The target is a DUF192 domain-containing protein from Candidatus Nanopusillus sp.

Target sequence: MKKIVYWKGLNAIFGLMFKIPKENTLYVLDIGKRKKANIHTFFCLKNLDIFLLDEKLNIVEFYKNVKPFRIIFPKKEFRYIVEGVSVSFEDIEYIRNNFKI

Starting nanobody, numbered sequentially like the target: QVQLQESGGGSVQAGGSLRLSCVASGSISSINPMDWYRQAPGKQRELVAGIYSSGITSYGDFVKGRFTISRDNAKNTVYLQMDSLKPEDTAVYYCAAIVVRGRFVEEVYWGHGTQVTVSS

Predicted complex (target, then binder):
């Protein structure tokens, strides 16, 4: 069972920058509104799985095993970023079922 | 507004070396990191190397220890030392200055590019 860490405000803006992500933890970054924006892994310390979700927590795009020092260019708008060392489609379903707004 | 000026490109034979420079000027206080990218005809632009203001570096997979990025913060200049050049390294090399806000890219400033040509 993975732990869910939910971030809003500045914590969501910075995410896992300068942080060593804990194993078995899902980091949910709530950016507050739908937006289309480029995301980077500068200053991230580990390879990350990164899932972009809409307001209903549906997967919009995902990127596996992203190295530090990379830029991601999403094609679609998103509301949430879910990231961690290991994030699966089943983990997203777990979040949807257990993480109600 | 940020302006980037690349220099040091040119033609060399395979196995040769070149050193690229990129000087940043203008409103440079929020730039971190600075990168080198390259684009060969008919191919997508790809990361060559990047460097934080702290001096920490990262390289594209194809580099395999042949290139070294460095920076002089006092001169707002980054360098790319390219050794053991191969014909497949032939491309236009672009300097990029990145402005971030947290995990989001706010701006990418591009140089005009400098041609590197490696003949066999």
């Amino acid at each position: 069972m993975k732990k869910i860490v939910y971030w809003k405000g500045l914590n969501a803006i910075f995410g896992l920058m300068f942080k060593i992500p804990k194993e078995n933890t899902l980091y949910v970054l709530d950016i507050g509104k739908r937006k289309k924006a480029n995301i980077h892994t500068f200053f991230c310390l580990k390879n990350l799985d990164i899932f972009l979700l809409d307001e209903k927590l549906n997967i919009v795009e995902f990127y596996k095993n992203v190295k530090p020092f990379r830029i991601i260019f999403p094609k679609k708008e998103f509301r949430y970023i879910v990231e961690g060392v290991s994030v699966s489609f089943e983990d997203i379903e777990y979040i949807r079922n257990n993480f109600k707004i | 507004q940020v302006q980037l000026q690349e220099s040091g490109g040119g033609s060399v034979q395979a196995g040769g070396s070149l050193r690229l420079s990129c000087v940043a000027s203008g409103s440079i206080s929020s730039i971190n990191p600075m990168d080198w990218y390259r684009q060969a005809p008919g191919k997508q632009r790809e990361l060559v190397a990047g460097i934080y203001s702290s001096g920490i570096t990262s390289y594209g997979d194809f580099v395999k220890g042949r290139f070294t990025i460095s920076r002089d913060n006092a001169k707002n200049t980054v360098y790319l030392q390219m050794d053991s050049l191969k014909p497949e390294d032939t491309a236009v090399y672009y300097c990029a200055a990145i402005v971030v806000r947290g995990r989001f890219v706010e701006e990418v400033y591009w140089g005009h590019g400098t041609q590197v040509t490696v003949s066999s």

Every structure here is a computer model, and every effect on binding is predicted from those models rather than measured.

Q: Is the nanobody a worse binder after G102H in CDR3?

A: Yes, it is predicted to bind worse. The backbone of the binder's Gly102 hydrogen-bonds to the target's His40. Histidine keeps that bond and adds contact with the target's Ile13 and Phe14. Extra contact evidently need not help: the loop may depend on glycine's small size or flexibility. The starting design remains the parent, the best design so far.

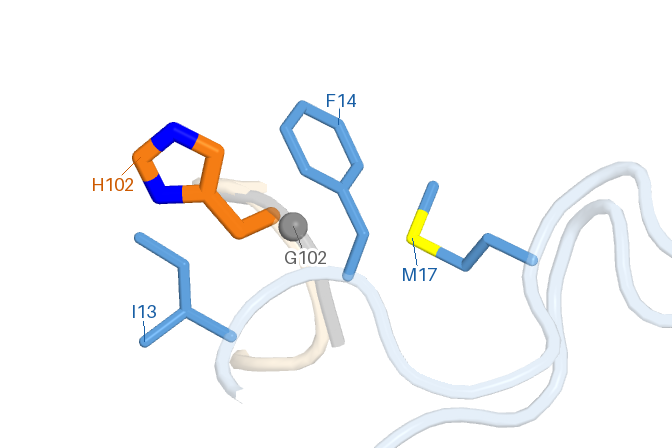
G102H beside the target's Ile13, Phe14 and Met17, with the old side chain gray, the new one orange and target residues blue. In every panel, a dashed line is a polar contact in that particular model; the text counts only contacts that most of the models share.

Q: Does D35E in CDR1 reduce the binder's affinity for the target?

A: No, it raises the predicted affinity. Aspartate lies against the target's Phe69, while glutamate reaches Phe42 as well. The charge is unchanged, so the extra methylene probably helps by covering more aromatic surface. The binder's framework residue Leu47 also comes to rest on the target's Arg70. D35E joins the parent.

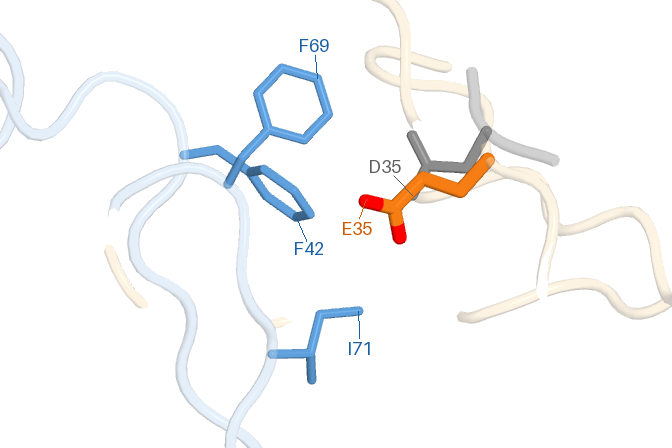
D35E with the target's Phe42, Phe69 and Ile71.

Q: Does V100I in CDR3 weaken binding?

A: No, the model says it strengthens it. Valine sits against the target's His40 and Phe42, and isoleucine keeps both while extending to Phe43. A slightly longer hydrophobic side chain, still branched near the backbone, seems to fill this ring-lined spot better. V100I is carried forward.

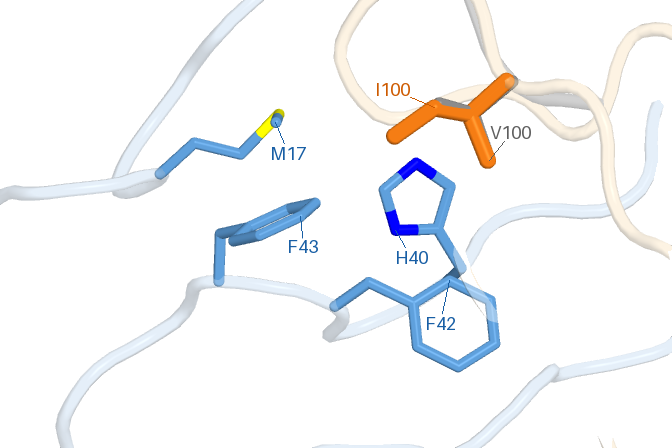
V100I among the target's Met17, His40, Phe42 and Phe43.

Q: Is the design a worse binder than the parent after Y52N and Y59L in CDR2, together with G102A?

A: Yes, it is expected to bind far worse. The binder's Tyr52 lies against the target's Phe42, Phe43 and Phe69 and hydrogen-bonds to the backbone of Phe43. Asparagine retains only the Phe69 contact. Leu59 preserves a backbone bond to the target's Arg70, and Ala102 meets its Ile13 and Phe14, as histidine did. Positions 52 and 102 are both suspects, but this step cannot divide the blame.

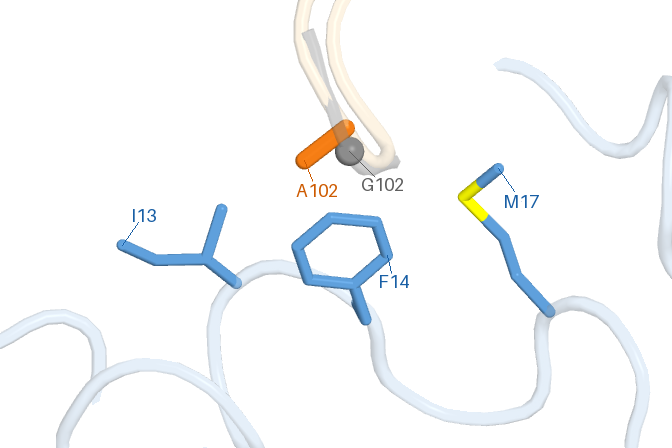
G102A next to the target's Ile13, Phe14 and Met17.

Q: Does Y52L reduce affinity?

A: Yes, it reduces the computed affinity. Leucine still touches the target's Phe43 and Phe69, but loses Phe42 and has no hydroxyl to offer the Phe43 backbone. Being hydrophobic apparently does only part of tyrosine's job, so Tyr52 stays.

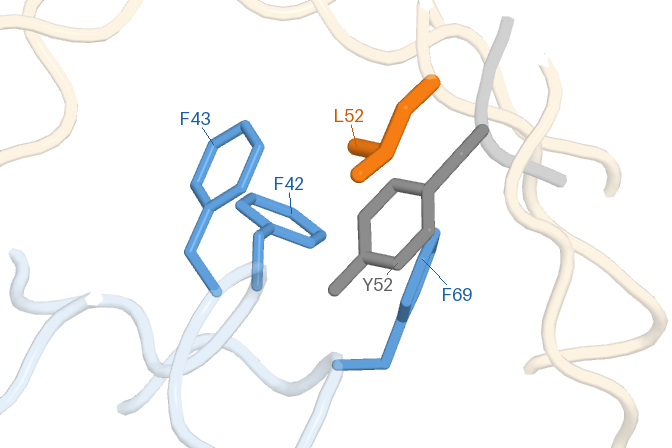
Y52L facing the target's Phe42, Phe43 and Phe69.

Q: Does G102L weaken binding?

A: Yes, and the predicted loss is large. Leucine keeps the backbone bond to the target's His40 and leans on its Ile13 and Phe14. Those look like natural partners for leucine, so the contacts alone do not explain the loss. Crowding or strain in the loop is a reasonable guess.

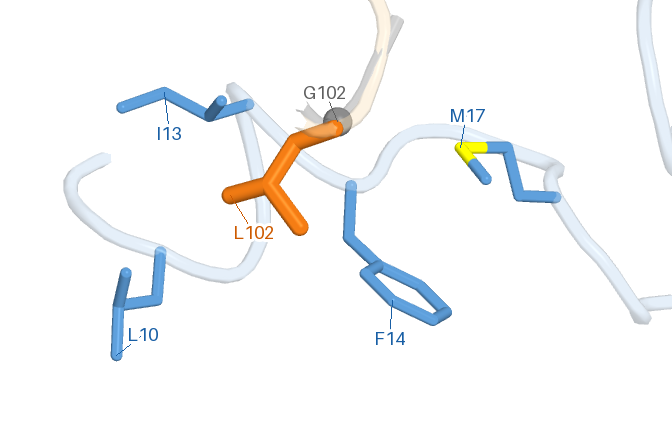
G102L near the target's Leu10, Ile13, Phe14 and Met17.

Q: Is the nanobody a worse binder after G50V in CDR2?

A: Yes, far worse in the model. Glycine only grazes the target's Phe69, and valine makes no lasting contact at all. Around it, the binder's Pro33 loses Phe69, Glu35 loses Phe42, and Tyr52 loses its bond to the Phe43 backbone. This suggests that Gly50 leaves room its neighbors need to settle onto the target.

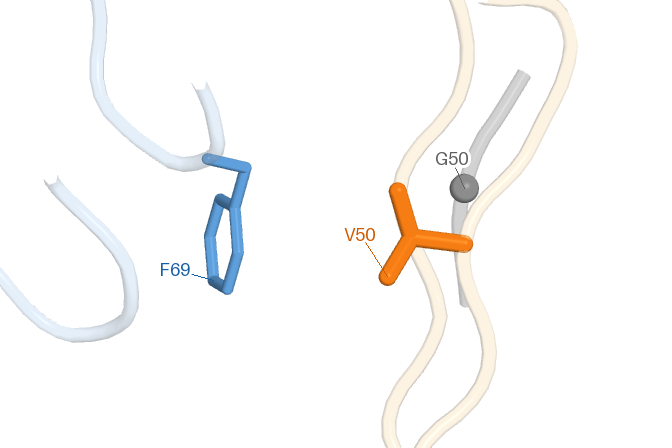
G50V and the target's Phe69.

Q: Do S58I in CDR2 and G102V reduce affinity?

A: Yes, they sharply reduce the predicted affinity. The binder's Ser58 touches the target's Phe69 and hydrogen-bonds to Arg70, whereas isoleucine keeps only Phe69. Val102 meets the target's Ile13 and Phe14, and the binder's Pro33, Glu35 and Tyr52 suffer the same losses as with G50V. Neither replacement is isolated, though the result fits the earlier trouble at 102.

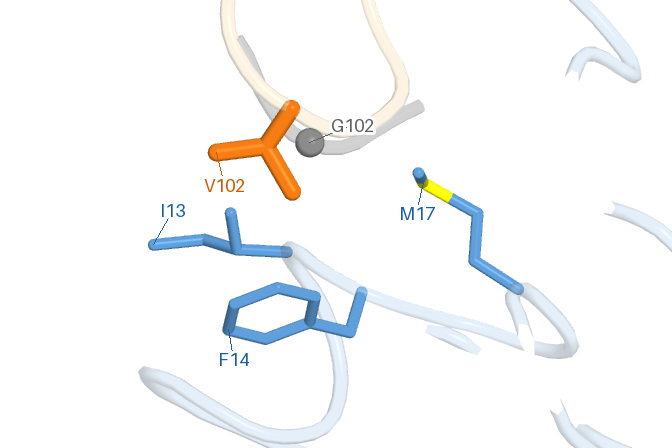
G102V alongside the target's Ile13, Phe14 and Met17.

Q: Do P33I in CDR1 and F104S in CDR3 weaken binding?

A: Yes, they are predicted to. Ile33 touches the target's Phe42 and Phe69, just as proline did. The binder's Phe104, however, nestles among the target's Ile31, Lys35, Ala37, Ile39 and Phe78, and serine merely brushes the nearby residues. The binder's Tyr59 also loses its backbone bond to Arg70. Emptying a largely hydrophobic pocket is the likelier cause, but the pair is tested only together.

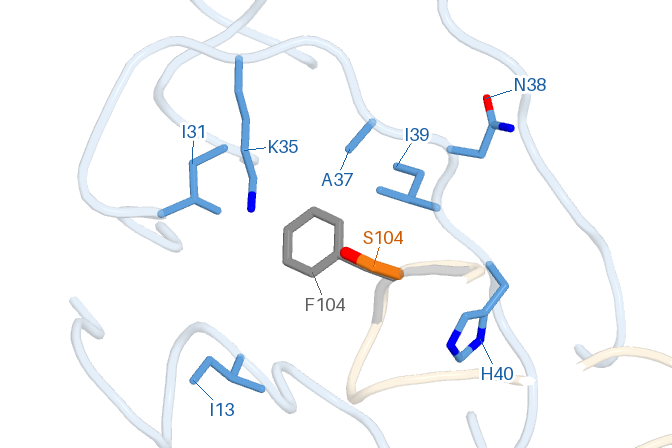
F104S with the target's Ile13, Ile31, Lys35, Ala37, Asn38, Ile39 and His40.

Q: Is the design a worse binder after V99L, E106V and E107Q in CDR3?

A: No, it is predicted to bind better. None of these positions holds a steady contact with the target, before or after. Elsewhere, the binder's Ile56 gains the target's Phe69, while Pro33 loses Phe69, Ile100 loses Phe42 and Phe104 loses Phe78. These shifts do not explain the gain. Removing two negative charges or altering the loop's shape might, but no single replacement can take the credit. All three enter the parent.

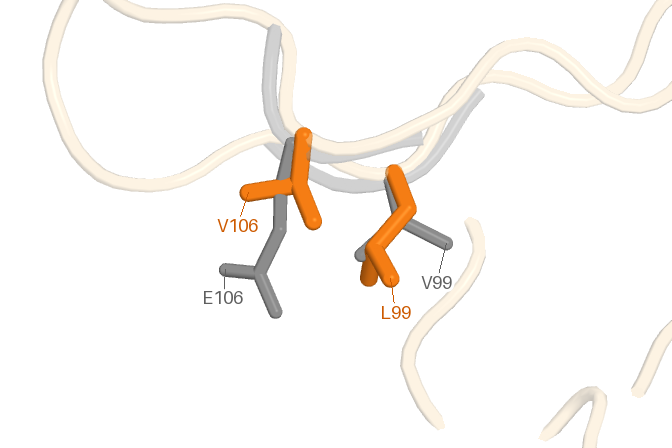
V99L and E106V, with no target residue close enough to draw.

Q: Does G102L reduce affinity in this new parent?

A: Yes, the modelled affinity falls steeply. Leucine keeps the backbone bond to the target's His40 and touches Ile13. Nearby contacts rearrange, with the binder's Arg103 gaining the target's His40 but losing Cys44, and Ile98 losing Ile71. The revised CDR3 seems no more able to accommodate leucine here than the old one.

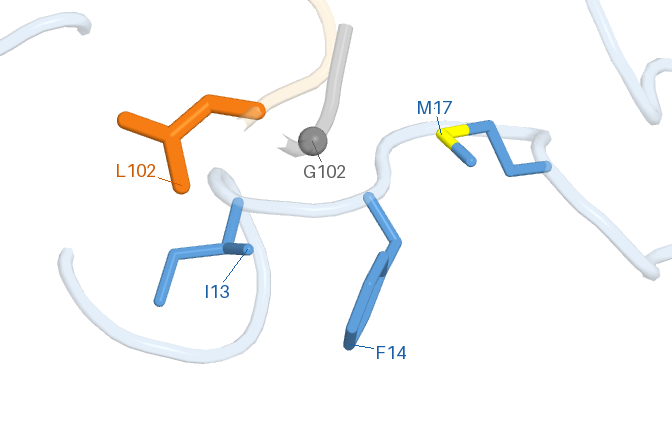
G102L with the target's Ile13, Phe14 and Met17.

Q: Does G50I weaken binding?

A: Yes, greatly, according to the prediction. Where glycine lay lightly against the target's Phe69, isoleucine leaves the model unable to place the binder reliably, so no new contacts can be read. Taken with valine, this suggests there is no room at 50 for a branched side chain.

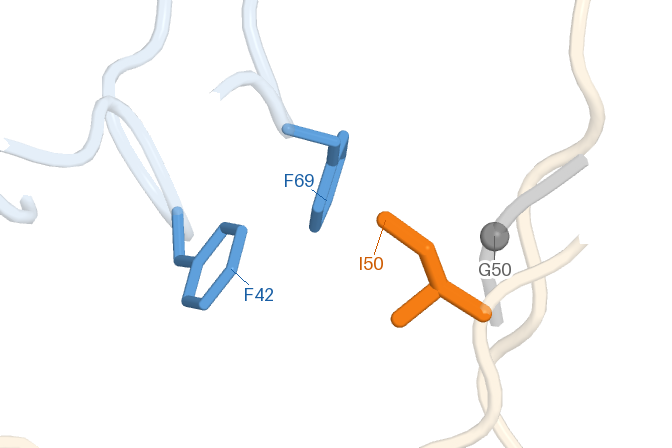
G50I near the target's Phe42 and Phe69.

Q: Is the nanobody a worse binder after P33R, Y52G and S58G?

A: Yes, it is computed to bind far worse. Arg33 keeps proline's contact with the target's Phe42, but neither new glycine holds on to anything. Gone are Tyr52's grip on the target's phenylalanines and Ser58's contacts with Phe69 and Arg70. Stripping CDR2 of these side chains probably accounts for much of the loss, although the individual shares are unknown.

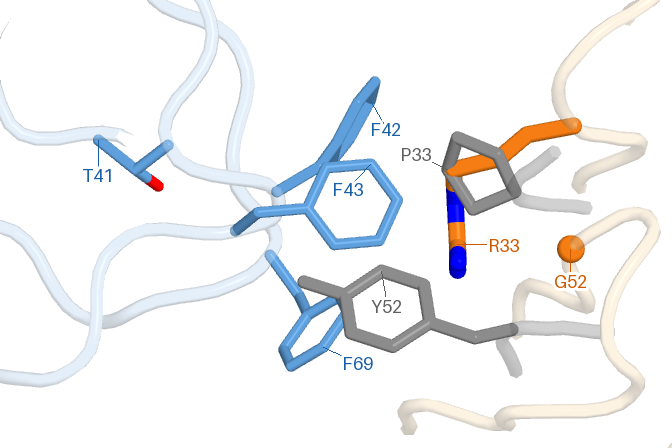
Y52G and P33R with the target's Thr41, Phe42, Phe43 and Phe69.

Q: Do P33N, I100S and R103M reduce affinity?

A: Yes, the predicted reduction is large, and no trustworthy bound arrangement emerges. In the parent, Pro33 touches the target's Phe42, and Ile100 touches His40 and Phe43. The binder's Arg103 hydrogen-bonds to the backbones of Ile13 and His40, lies along Phe14, Met17 and Cys44, and forms a salt bridge with Glu83. Methionine cannot make that bridge, and the other two replacements put polar groups against aromatic rings. Any of these could contribute.

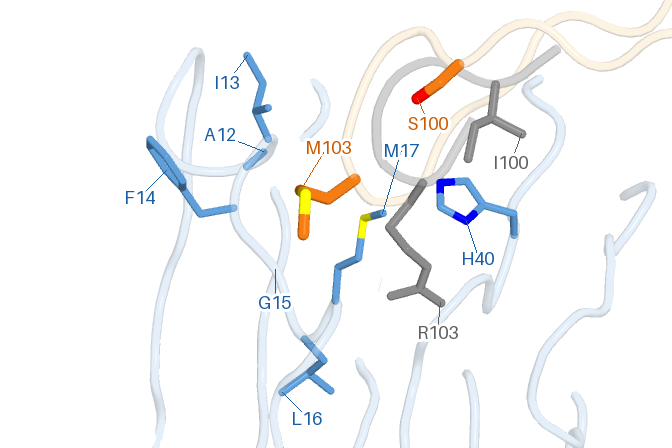
R103M and I100S with the target's Ala12, Ile13, Phe14, Gly15, Leu16, Met17 and His40.

Q: Does S30G in CDR1 weaken binding?

A: No, predicted binding looks about the same. Neither serine nor glycine makes sustained contact with the target, so there is presumably little to gain or lose. The parent keeps Ser30.

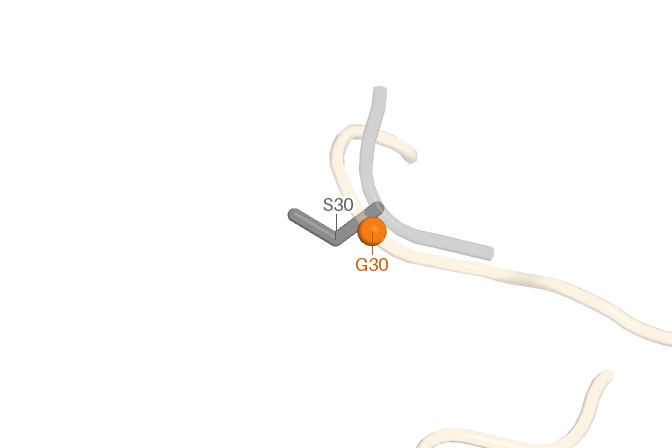
S30G, with no target residue near enough to be shown.

Q: Is the design a worse binder after Y52R?

A: Yes, it is expected to bind far worse. Arginine reaches the target's Phe43 and Phe69, but gives up Phe42 and the bond to the Phe43 backbone. Although arginine can stack on aromatic rings, a flexible, charged chain appears to be a poor substitute for tyrosine's rigid ring and well-placed hydroxyl.

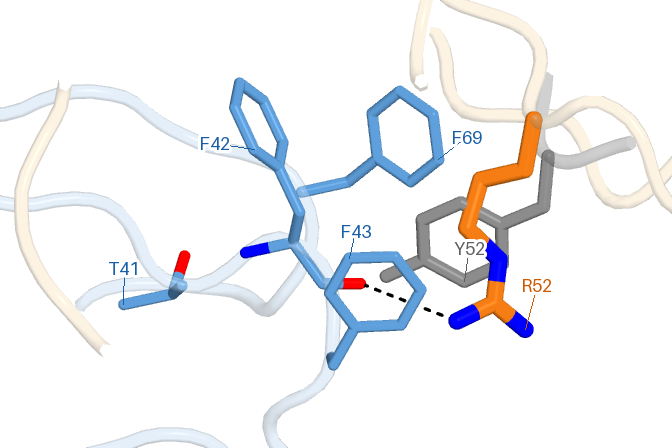
Y52R against the target's Thr41, Phe42, Phe43 and Phe69.

Q: Do Y52V, S58D and V105A reduce affinity?

A: Yes, by a wide margin in the model. Asp58 forms a salt bridge with the target's Arg70, but Val52 touches only Phe69. In CDR3, Val105 had a backbone bond to the target's Asn38 and rested on Asn38, His40 and Ile71, whereas alanine just skims Asn38. The binder's Phe104 also slips from Ala37 and Ile39 toward Ala12 and Ile13. Whatever the new salt bridge is worth, it does not rescue the combination.

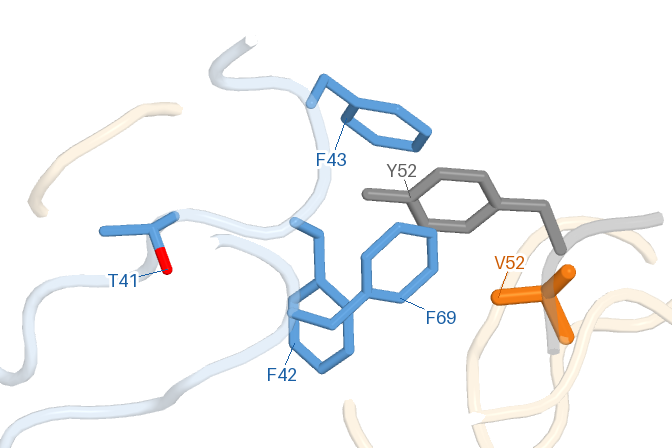
Y52V with the target's Thr41, Phe42, Phe43 and Phe69.

Q: Do I56T and T57Y in CDR2 weaken binding?

A: No, they are predicted to strengthen it. Thr56 has only a glancing contact with the target's Phe69, where isoleucine sat firmly, and position 57 just grazes that ring before and after. The binder's Asn32 gains the target's Phe43, while Ser58 loses its bond to Arg70. These changes offer no clear explanation, and neither replacement is tested alone. Both are carried forward.

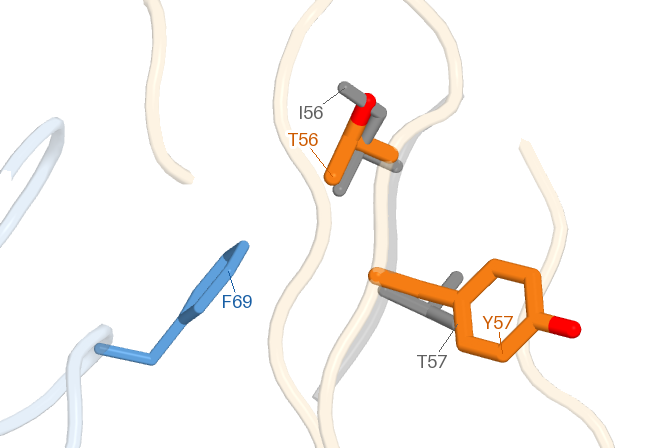
I56T and T57Y beside the target's Phe69.

Q: Is the nanobody a worse binder than this parent after Y52V alone?

A: Yes, it is predicted to bind far worse. Valine touches the target's Phe43 and Phe69 but, like leucine and arginine, misses Phe42 and the bond to the Phe43 backbone. That shared loss suggests why tyrosine suits this site. The parent stands.

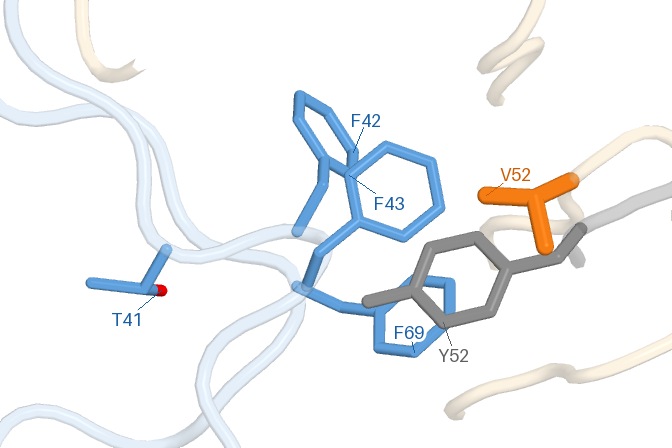
Y52V set against the target's Thr41, Phe42, Phe43 and Phe69.

The best design overall carries D35E, I56T, T57Y, V99L, V100I, E106V and E107Q. It is predicted to bind far better than the starting nanobody, and its interface is modelled with confidence.

Final sequence: QVQLQESGGGSVQAGGSLRLSCVASGSISSINPMEWYRQAPGKQRELVAGIYSSGTYSYGDFVKGRFTISRDNAKNTVYLQMDSLKPEDTAVYYCAAILIRGRFVVQVYWGHGTQVTVSS

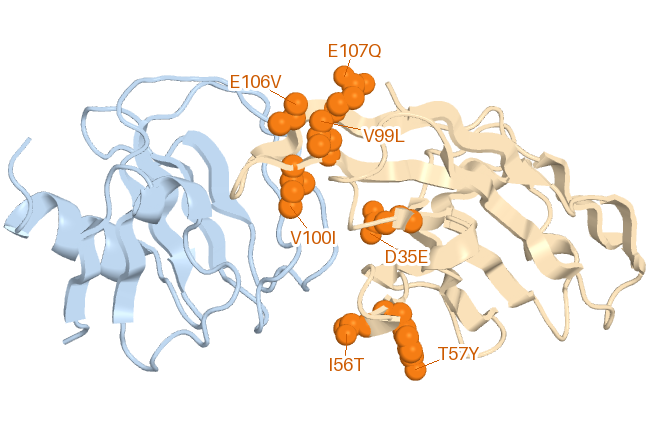
The whole final complex, with the target pale blue, the binder pale orange and the side chains that differ from the start as orange spheres.

So what does this target want from a binder? The predictions favor close coverage of its Phe42, Phe43 and Phe69. The binder's Tyr52 is central, supplying both an aromatic ring and a hydroxyl for the Phe43 backbone. Around it, modest extensions pay: glutamate over aspartate at 35, and isoleucine over valine at 100.

The models also favor a CDR3 that hydrogen-bonds through its backbone to the target's Ile13, Asn38 and His40. Arg103 supplies a positive charge for the target's Glu83, Phe104 a large hydrophobic ring for Ile31, Ala37 and Ile39, and Val105 a compact hydrophobic group for His40 and Ile71. The case for these three rests on contacts and combined replacements. In the framework, the binder's acidic Asp61 pairs with the target's Lys67 and Arg70. Leu99, Val106 and Gln107 are favored as a set, as are Thr56 and Tyr57, for reasons the contacts leave open.

The predictions argue against trading away Tyr52, against stripping the CDR3 anchors, and against adding side chains at Gly50 or Gly102, even where a new one appears to make attractive contacts.